Designing an antibody Fv against a Sphingobacterium ATP cone protein

The target is an ATP cone domain-containing protein from an unclassified Sphingobacterium, possibly just one domain of it.

Target sequence: MLVKKYSGELVPFNSDSLRHSLTRSGANNEQVEKVYTQIKEKLFDGISTRELYQLAFEALKSQRNSFAARYSLKKHFVN

Starting Fv: VH: QVQLQQSGAELVKPGASVKLSCKASGYTFTRYDIYWVKQRPGQGLEWIGEIITKDGETNFNEKFKSKATLTVDKSSSTAYMQLSSLTSEDSAVYYCTRIPSKSYWGQGTLVTVSA VL: DIQMTQSPASLSVSVGETVTITCRASENIKNSVAWYQQKQGKSPQLLVYAANYLADGVPSRFSGSGSGTQYSLKINSLQSEDFGSYYCQHLYKKVKTFGGGTKLEIK

Predicted structure:
Amino acid sequence: MLVKKYSGELVPFNSDSLRHSLTRSGANNEQVEKVYTQIKEKLFDGISTRELYQLAFEALKSQRNSFAARYSLKKHFVN
Amino acid sequence: QVQLQQSGAELVKPGASVKLSCKASGYTFTRYDIYWVKQRPGQGLEWIGEIITKDGETNFNEKFKSKATLTVDKSSSTAYMQLSSLTSEDSAVYYCTRIPSKSYWGQGTLVTVSA
Amino acid sequence: DIQMTQSPASLSVSVGETVTITCRASENIKNSVAWYQQKQGKSPQLLVYAANYLADGVPSRFSGSGSGTQYSLKINSLQSEDFGSYYCQHLYKKVKTFGGGTKLEIK
Repeated sequence: MLVKKYSGELVPFNSDSLRHSLTRSGANNEQVEKVYTQIKEKLFDGISTRELYQLAFEALKSQRNSFAARYSLKKHFVN
Repeated sequence: QVQLQQSGAELVKPGASVKLSCKASGYTFTRYDIYWVKQRPGQGLEWIGEIITKDGETNFNEKFKSKATLTVDKSSSTAYMQLSSLTSEDSAVYYCTRIPSKSYWGQGTLVTVSA
Repeated sequence: DIQMTQSPASLSVSVGETVTITCRASENIKNSVAWYQQKQGKSPQLLVYAANYLADGVPSRFSGSGSGTQYSLKINSLQSEDFGSYYCQHLYKKVKTFGGGTKLEIK
């Protein structure tokens, strides 16, 4: 599965990069895995990093707005 | 079953325009970009451009920027490419394709520009 | 735009031989390269993406490698169904150019 960066680059999806980005936003391990599970269900081949940010933001927002606010300031989590 | 079904062969005169279609089925159309590729007889593949089906944004190889226009109709899950000011250099098979790691290609549309 | 220089342009080989096709990019493309096979009269088919990921259903005798500006497609133990044309394509920027192609012919 590939992810589309806004540079146009297509890179392999890296679930660890996603988890790391969520942890940097202040989410604990339980919150990270819950958010990842919600995002994983909506992943598709060629998904944009912009859309990944939106999915992560929406999932964090359902838990706490403070996590979503910190996350929105980060770029992305795909190499 | 993912399919990209392209419109039939075109025989056109120099200076005219032609509009080719690529109808997608078996997947969520707005999730995947559509790329267009040119192949002249006996020649290699040339990347023409892409359309981002979600919002209609386009990116072109500079060679084709004034030649090709890309559009989508989300309601019919169809991508279009219009080729303008046709010359013999435009005689080719044109493919639409969906990428990235599971690539699907249309069957190609032959365009013949007859002098 | 990024130029993809593919070589050789054509190659005449026998069944059972090992073939290597190369692509050089005009700048570092960070493994964002795909390889396609096209048989006569057919649409292209993806073989490899992200330099070394094999597409679903592609035989393991195909492999991709490389980094930076230099990339290769290798076909071990060539089969009769492997004859046709091969293309590299970079997926690194918005304009995703192809290499010039390699025609693989039976000797």

The site has two parts: the strands and loops from Met1 to Pro12, and a loop carrying Phe44, Asp45 and Gly46, flanked by the helical residues Lys42 and Glu51. Antibody residues are marked VH or VL and numbered sequentially along each chain; unmarked residues belong to the target. The structures are computed, not measured, and each binding outcome is a computational prediction from the modeled interface. Each design is made from, and compared with, the best so far, called the working design.

1. The first substitution is VL lysine 93 to serine, at a CDR-L3 position that only grazes Ser7 and Gly8. It likely leaves complex formation about unaffected, so the starting Fv remains the working design. The serine is just as peripheral, which may explain the tolerance, although VH Tyr32 loses contact with Phe44.

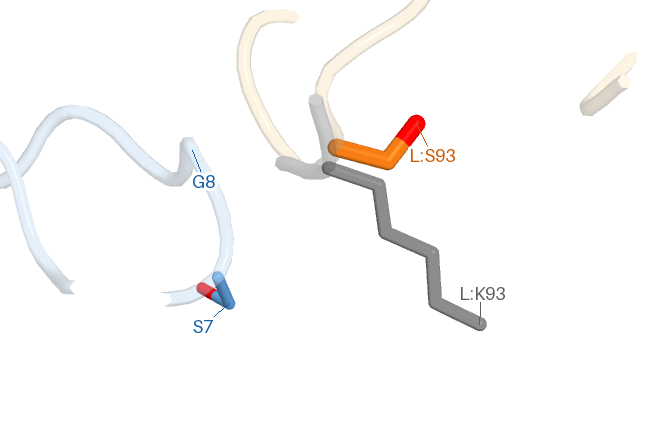
VL lysine 93 (gray) to serine (orange), beside target Ser7 and Gly8 (blue). The close-ups each come from a single predicted structure, whose polar contacts are dashed; some don't hold up in repeat predictions, and the text doesn't count them.

2. This design combines VH isoleucine 52 to tyrosine with VH serine 101 to leucine. The isoleucine, in CDR-H2, hardly reaches Lys4; the serine, in CDR-H3, rests against Leu2 and hydrogen bonds to Asp45 through both backbone and side chain. The binder is predicted to grip less firmly and is set aside. No reliable pose emerges, so loss of the serine hydroxyl is only a possible cause.

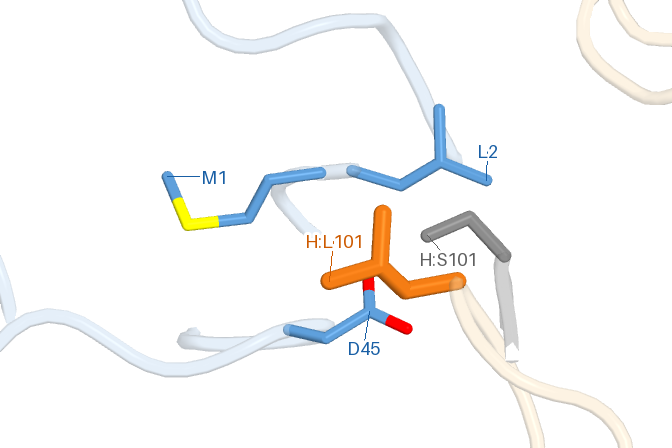
VH serine 101 to leucine, laid onto the earlier pose near Met1, Leu2 and Asp45.

3. VL tyrosine 92 to lysine is paired with VL lysine 93 to serine. The tyrosine lies against Glu9, while its neighbor skims Ser7 and Gly8. Predicted binding is stronger, and this becomes the working design. VL Lys92 keeps the packing and adds a salt bridge to Glu9. Since the serine alone was neutral, this charge pairing probably supplies the gain.

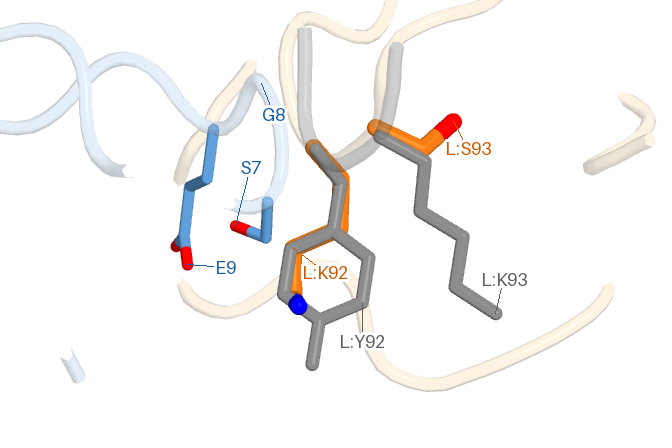
VL tyrosine 92 to lysine and VL lysine 93 to serine, with Ser7, Gly8 and Glu9.

4. Next come VH arginine 31 to glutamate and VH proline 100 to lysine. The arginine leans on Phe44, and the proline nestles among Leu2, Leu10, Asp45 and Gly46. Carrying both, the binder is expected to bind far worse, and the pair is dropped. The complex cannot be placed with confidence. A charge among the leucines could be costly, as could the charge reversal beside Phe44.

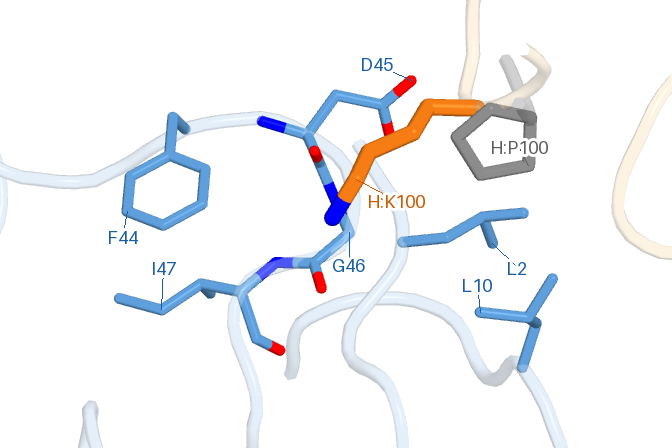
VH proline 100 to lysine, laid onto the earlier pose among Leu2, Leu10 and Phe44 through Ile47.

5. VH tyrosine 32 to leucine replaces a CDR-H1 ring that touches Phe44 and Asp45. The predicted effect is positive, and the leucine is carried forward. It contacts Phe44 and Gly46, suggesting that a smaller aliphatic group fits this loop better. Elsewhere, Lys4 regains a salt bridge with VH Glu50, seen in the starting Fv, but also lies near the like-charged VL Lys96.

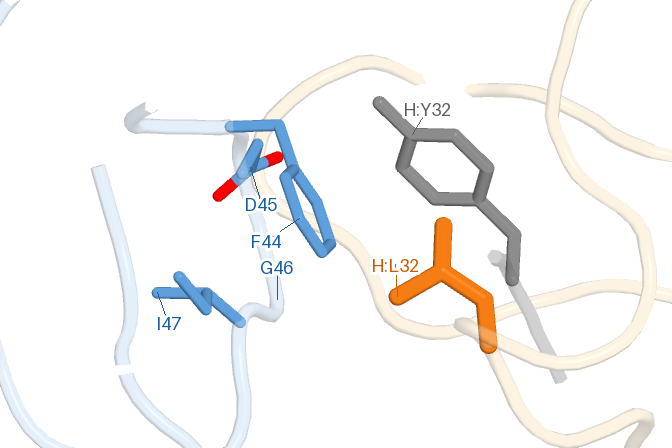
VH tyrosine 32 to leucine, with Phe44, Asp45, Gly46 and Ile47.

6. VH serine 101 to lysine alters the residue that touches Leu2 and hydrogen bonds to Asp45. This is predicted to weaken binding, so the serine stays. The lysine lies against Met1 and Asp45 with neither hydrogen bonds nor a salt bridge. An opposite charge nearby seems a poor exchange for a well-placed hydroxyl.

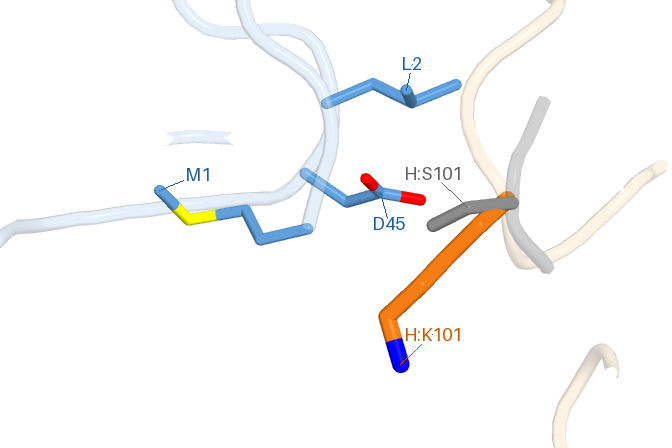
VH serine 101 to lysine, with Met1, Leu2 and Asp45.

7. VL tyrosine 53 to leucine changes a CDR-L2 residue resting on Pro12. It likely leaves complex formation much as it is, and the tyrosine is retained. Leucine also reaches Pro12, so this contact appears to need nonpolar surface more than an aromatic ring.

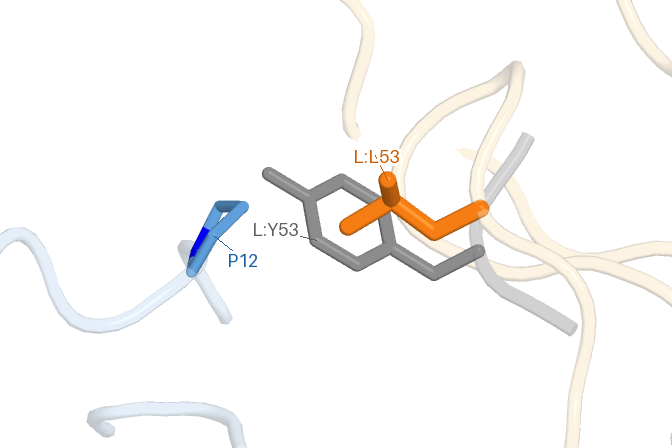
VL tyrosine 53 to leucine, beside Pro12.

8. VH proline 100 to threonine accompanies VL lysine 96 to arginine. Both old residues touch Leu10 at this stage, and the lysine also hydrogen bonds to the Gly8 backbone, close to Lys4. The binder is predicted to grip more firmly, and both are kept. VH Thr100 packs against Asp45, while VL Arg96 keeps the Gly8 bond and remains near Lys4; neither packs against Leu10. VH Tyr35 gains a hydrogen bond to Lys4, whereas those from VH Lys102 to Asp45 and VL Tyr49 to Met1 disappear. Neither substitution can be credited separately.

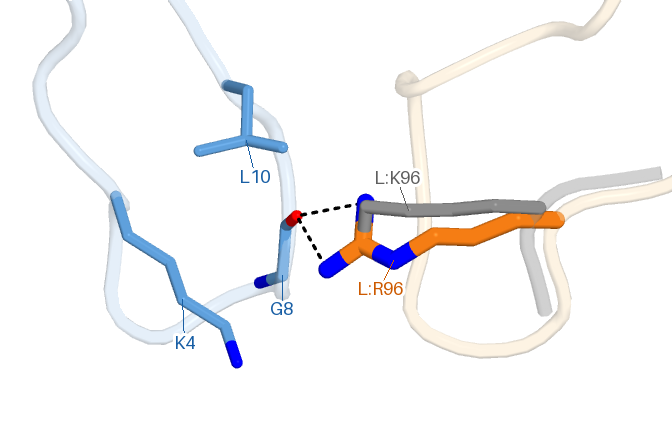
VL lysine 96 to arginine, with Lys4, Gly8 and Leu10.

9. VH isoleucine 99 to phenylalanine and VH threonine 100 to phenylalanine replace residues touching Leu10 and Asp45, respectively. Against the working design, modeled binding is weaker, and neither is adopted. VH Phe99 still meets Leu10, and VH Phe100 spreads over Leu2, Leu10, Asp45 and Gly46, but VH Tyr35 loses its bond to Lys4. Adjacent rings may crowd the interface even while adding contact.

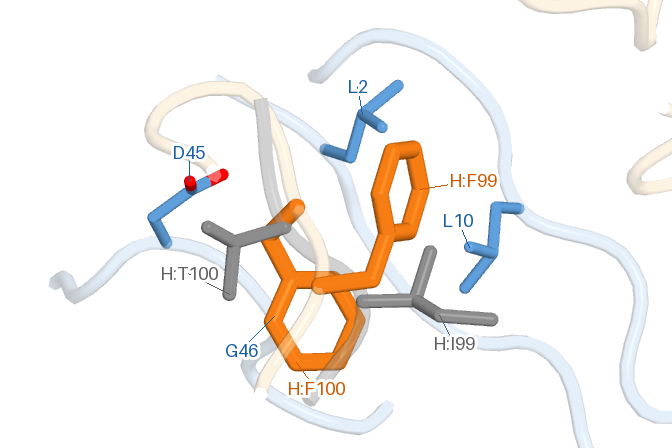
VH isoleucine 99 and threonine 100, each to phenylalanine, with Leu2, Leu10, Asp45 and Gly46.

10. This design has VH tyrosine 35 to arginine and VL tyrosine 49 to arginine. The first tyrosine hydrogen bonds to Lys4; the second, a framework residue, covers Leu2. With both, the binder is computed to bind far worse and is discarded. There is no dependable pose, but repulsion from Lys4 and a charge against nonpolar Leu2 are both plausible penalties.

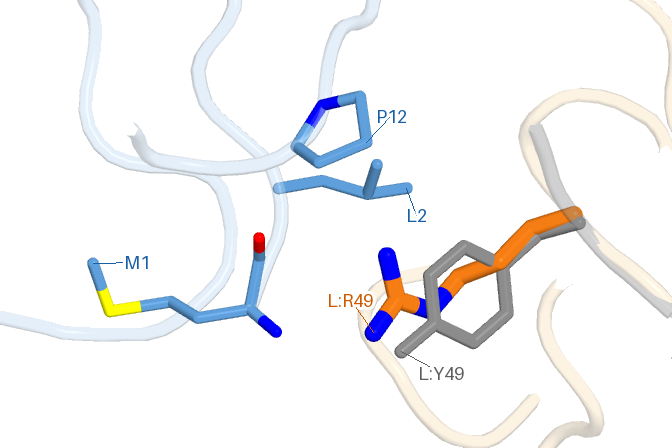
VL tyrosine 49 to arginine, laid onto the earlier pose near Met1, Leu2 and Pro12.

11. Three substitutions come together: VH tyrosine 27 to phenylalanine, VH threonine 30 to leucine and VL leucine 91 to phenylalanine. The VH residues make no lasting target contact, while VL Leu91 packs against Leu10 and pairs with it backbone to backbone. The computed effect is positive, and all three enter the working design. VL Phe91 preserves both interactions, and the two VH positions stay out of contact. VH Arg98 gains a hydrogen bond to the Asp45 backbone, while contacts fade between VH Leu32 and Gly46, VH Tyr35 and Lys4, and VH Ile99 and Leu10. Better coverage of Leu10 or a shift in the VH loops could be responsible.

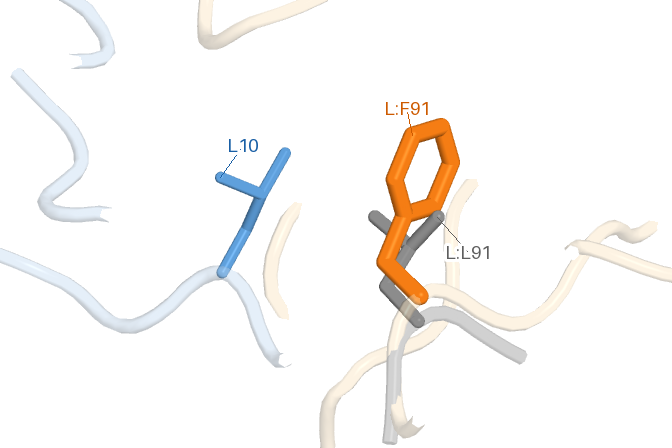
VL leucine 91 to phenylalanine, beside Leu10.

12. VL tyrosine 49 to aspartate replaces the ring lying against Leu2. It is predicted to disfavor complex formation strongly, so the tyrosine stays. The aspartate scarcely reaches Leu2, VL Ala50 and VL Tyr53 leave Pro12, and VL Ser32 loses its bond to the Leu10 backbone. New contacts from VH Lys54 to Glu51 and VL Arg96 to Leu10 apparently cannot compensate. The ring probably helps seat this whole side of VL.

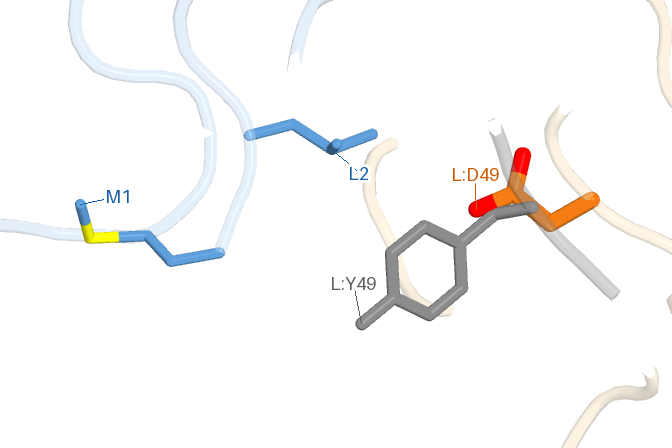
VL tyrosine 49 to aspartate, with Met1 and Leu2.

13. VH serine 101 to histidine is combined with VL phenylalanine 91 to glycine. The serine engages Leu2 and Asp45, and the phenylalanine holds Leu10. The predicted grip is far less firm, and the working design stands. VH His101 keeps the serine's interactions and adds Met1, but VL Gly91 loses both packing and backbone pairing with Leu10, and VL Ser32 loses its bond there too. The flexible glycine is the likelier cause, though it is not tested alone.

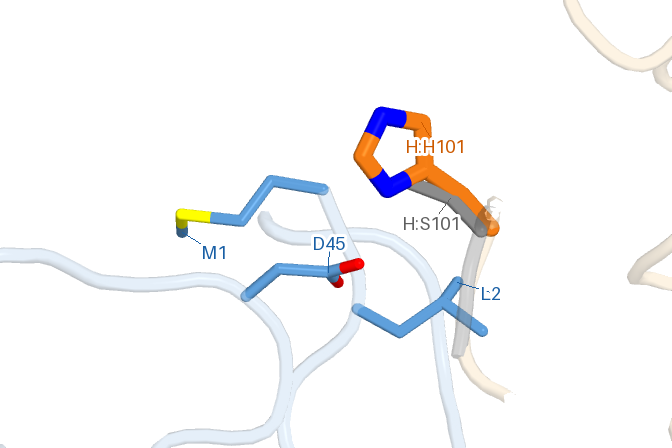
VH serine 101 to histidine, with Met1, Leu2 and Asp45.

14. Here the substitutions are VH arginine 98 to leucine, VL serine 32 to aspartate and VL serine 93 to glycine. The arginine hydrogen bonds to the Asp45 backbone, VL Ser32 in CDR-L1 bonds to Glu9 and the Leu10 backbone, and VL Ser93 brushes Ser7 and Gly8. Predicted binding is far weaker, and none is kept. VH Leu98 has no stable contact, and VL Asp32 holds Leu10 but loses Glu9, perhaps through charge repulsion. VL Gly93 stays peripheral. Although VH Ile99 regains Leu10, hydrogen bonds from VH Thr100 to Asp45 and VL Phe91 to Leu10 vanish, suggesting disruption of both parts of the site.

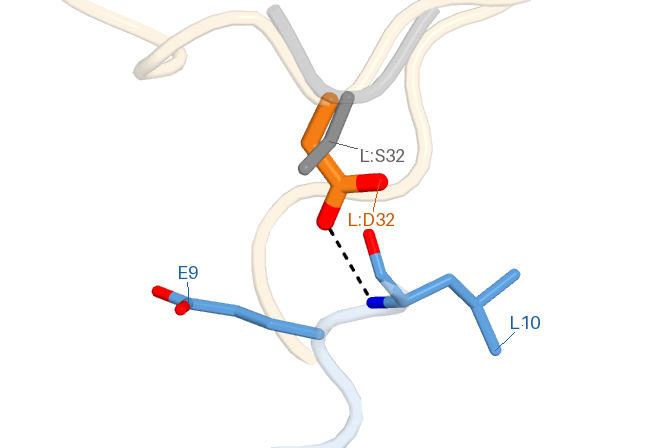
VL serine 32 to aspartate, with Glu9 and Leu10.

15. VH lysine 102 to glutamine changes a CDR-H3 residue in glancing contact with Asp45. Carrying it, the binder is expected to bind much like the working design, which is retained. The glutamine is equally marginal, so the charge seems to matter little. VL Ser32 loses its bond to Leu10 without evident cost.

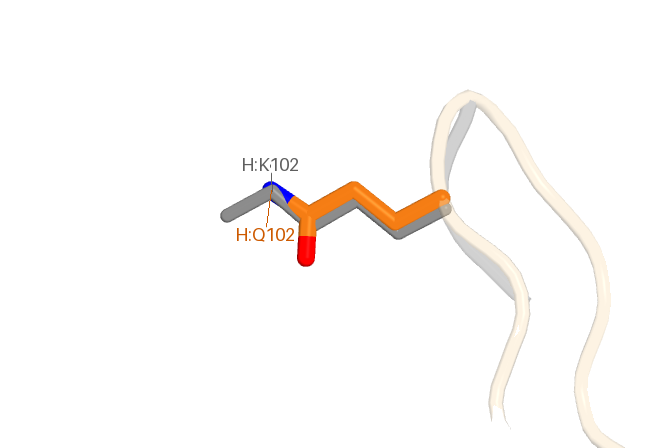
VH lysine 102 to glutamine, with no target residue close enough to draw.

16. VH serine 101 to lysine now comes with VL lysine 92 to arginine. The serine contacts Leu2 and Asp45, and VL Lys92 forms the salt bridge to Glu9. The modeled effect is strongly negative, and the pair is dropped. VL Arg92 preserves the bridge, whereas VH Lys101 keeps the backbone bond to Asp45 but loses the side-chain one. VL Ser32 also releases Leu10. Design 6 makes the new lysine the main suspect.

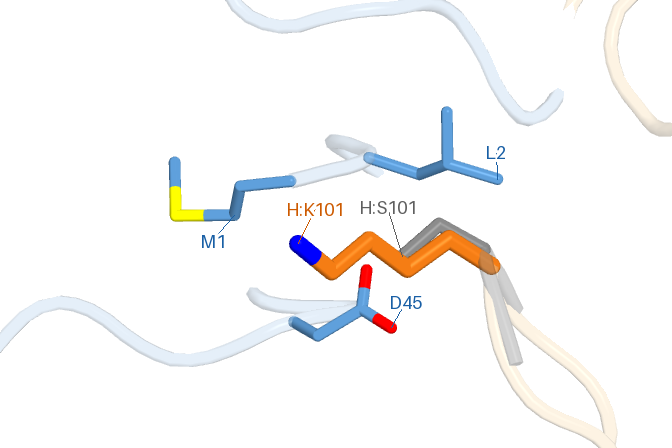
VH serine 101 to lysine, near Met1, Leu2 and Asp45.

17. VH arginine 31 to lysine joins VH isoleucine 99 to leucine. The arginine lies against Phe44, and the isoleucine now only grazes Leu10. Together they are predicted to weaken binding greatly, and neither is adopted. The replacements make much the same contacts as before, so the contacts do not explain this result.

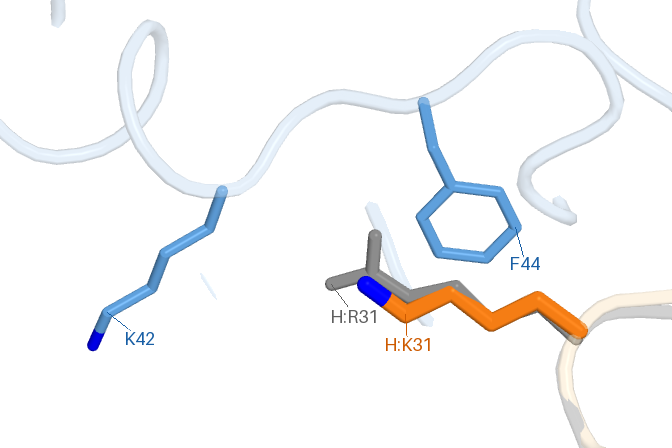
VH arginine 31 to lysine, with Lys42 and Phe44.

18. VH arginine 98 to asparagine and VL tyrosine 49 to leucine replace the partners of the Asp45 backbone and Leu2, respectively. They are expected to disfavor complex formation by a wide margin and are set aside. VH Asn98 makes no lasting contact, and VL Leu49 hardly meets Leu2. As in design 12, the Pro12 packing and the VL Ser32 bond to Leu10 are lost while VH Lys54 pairs with Glu51. This resemblance suggests that VL position 49 needs reach as well as nonpolar character, though losing the arginine may also contribute.

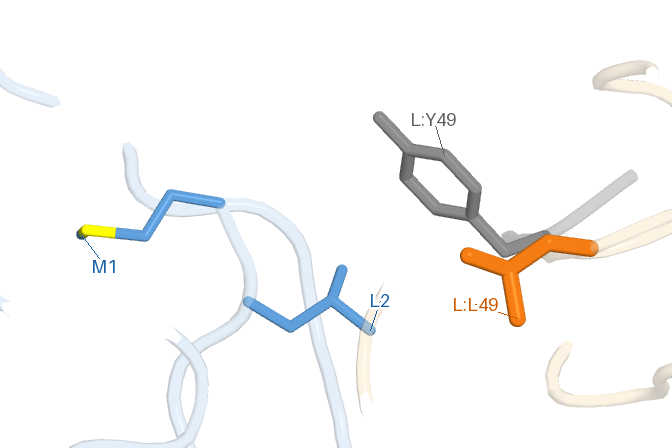
VL tyrosine 49 to leucine, with Met1 and Leu2.

The best overall is design 11, which also carries the substitutions of designs 3, 5 and 8. It is predicted to bind far better than the starting Fv, with moderate confidence in the modeled interface.

Final Fv: VH: QVQLQQSGAELVKPGASVKLSCKASGFTFLRLDIYWVKQRPGQGLEWIGEIITKDGETNFNEKFKSKATLTVDKSSSTAYMQLSSLTSEDSAVYYCTRITSKSYWGQGTLVTVSA VL: DIQMTQSPASLSVSVGETVTITCRASENIKNSVAWYQQKQGKSPQLLVYAANYLADGVPSRFSGSGSGTQYSLKINSLQSEDFGSYYCQHFKSKVRTFGGGTKLEIK

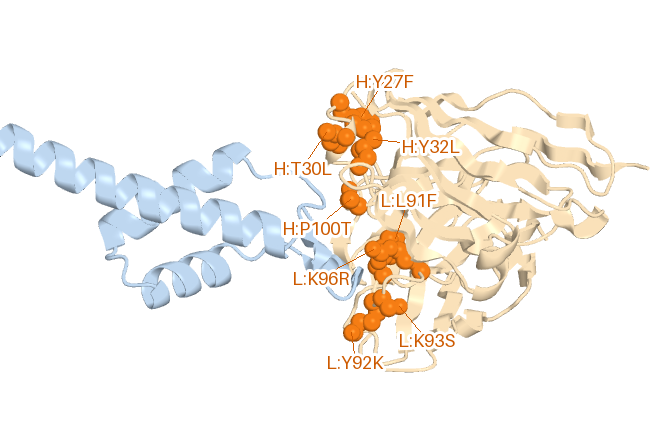
The final complex, with the target pale blue, the binder pale orange and side chains that differ from the start as orange spheres.

Along the target's N-terminal segment, the predictions favor complementary charges: VH Asp33 and VH Glu50 at Lys4, and VL Lys92 at Glu9. They also favor nonpolar cover, with VL Tyr49 over Leu2, VL Ala50 and a tyrosine or leucine at VL 53 over Pro12, and a large hydrophobic residue at VL 91 whose backbone pairs with Leu10. VL Ser32, VL Lys94 and VL Arg96 add hydrogen bonds to this segment's backbone.

At the loop around Asp45, they favor hydrogen bonds from VH Arg98 and the small hydroxyl-bearing VH Thr100 and VH Ser101, with VH Arg31 against Phe44 and leucine in place of tyrosine at VH 32.

The clearest predicted penalties are for lysine at VH 101 and aspartate at VL 49. Combined substitutions also caution against glycine at VL 91, an acid beside Glu9, paired aromatic rings at VH 99 and 100, and shortening VH Arg98 or VL Tyr49.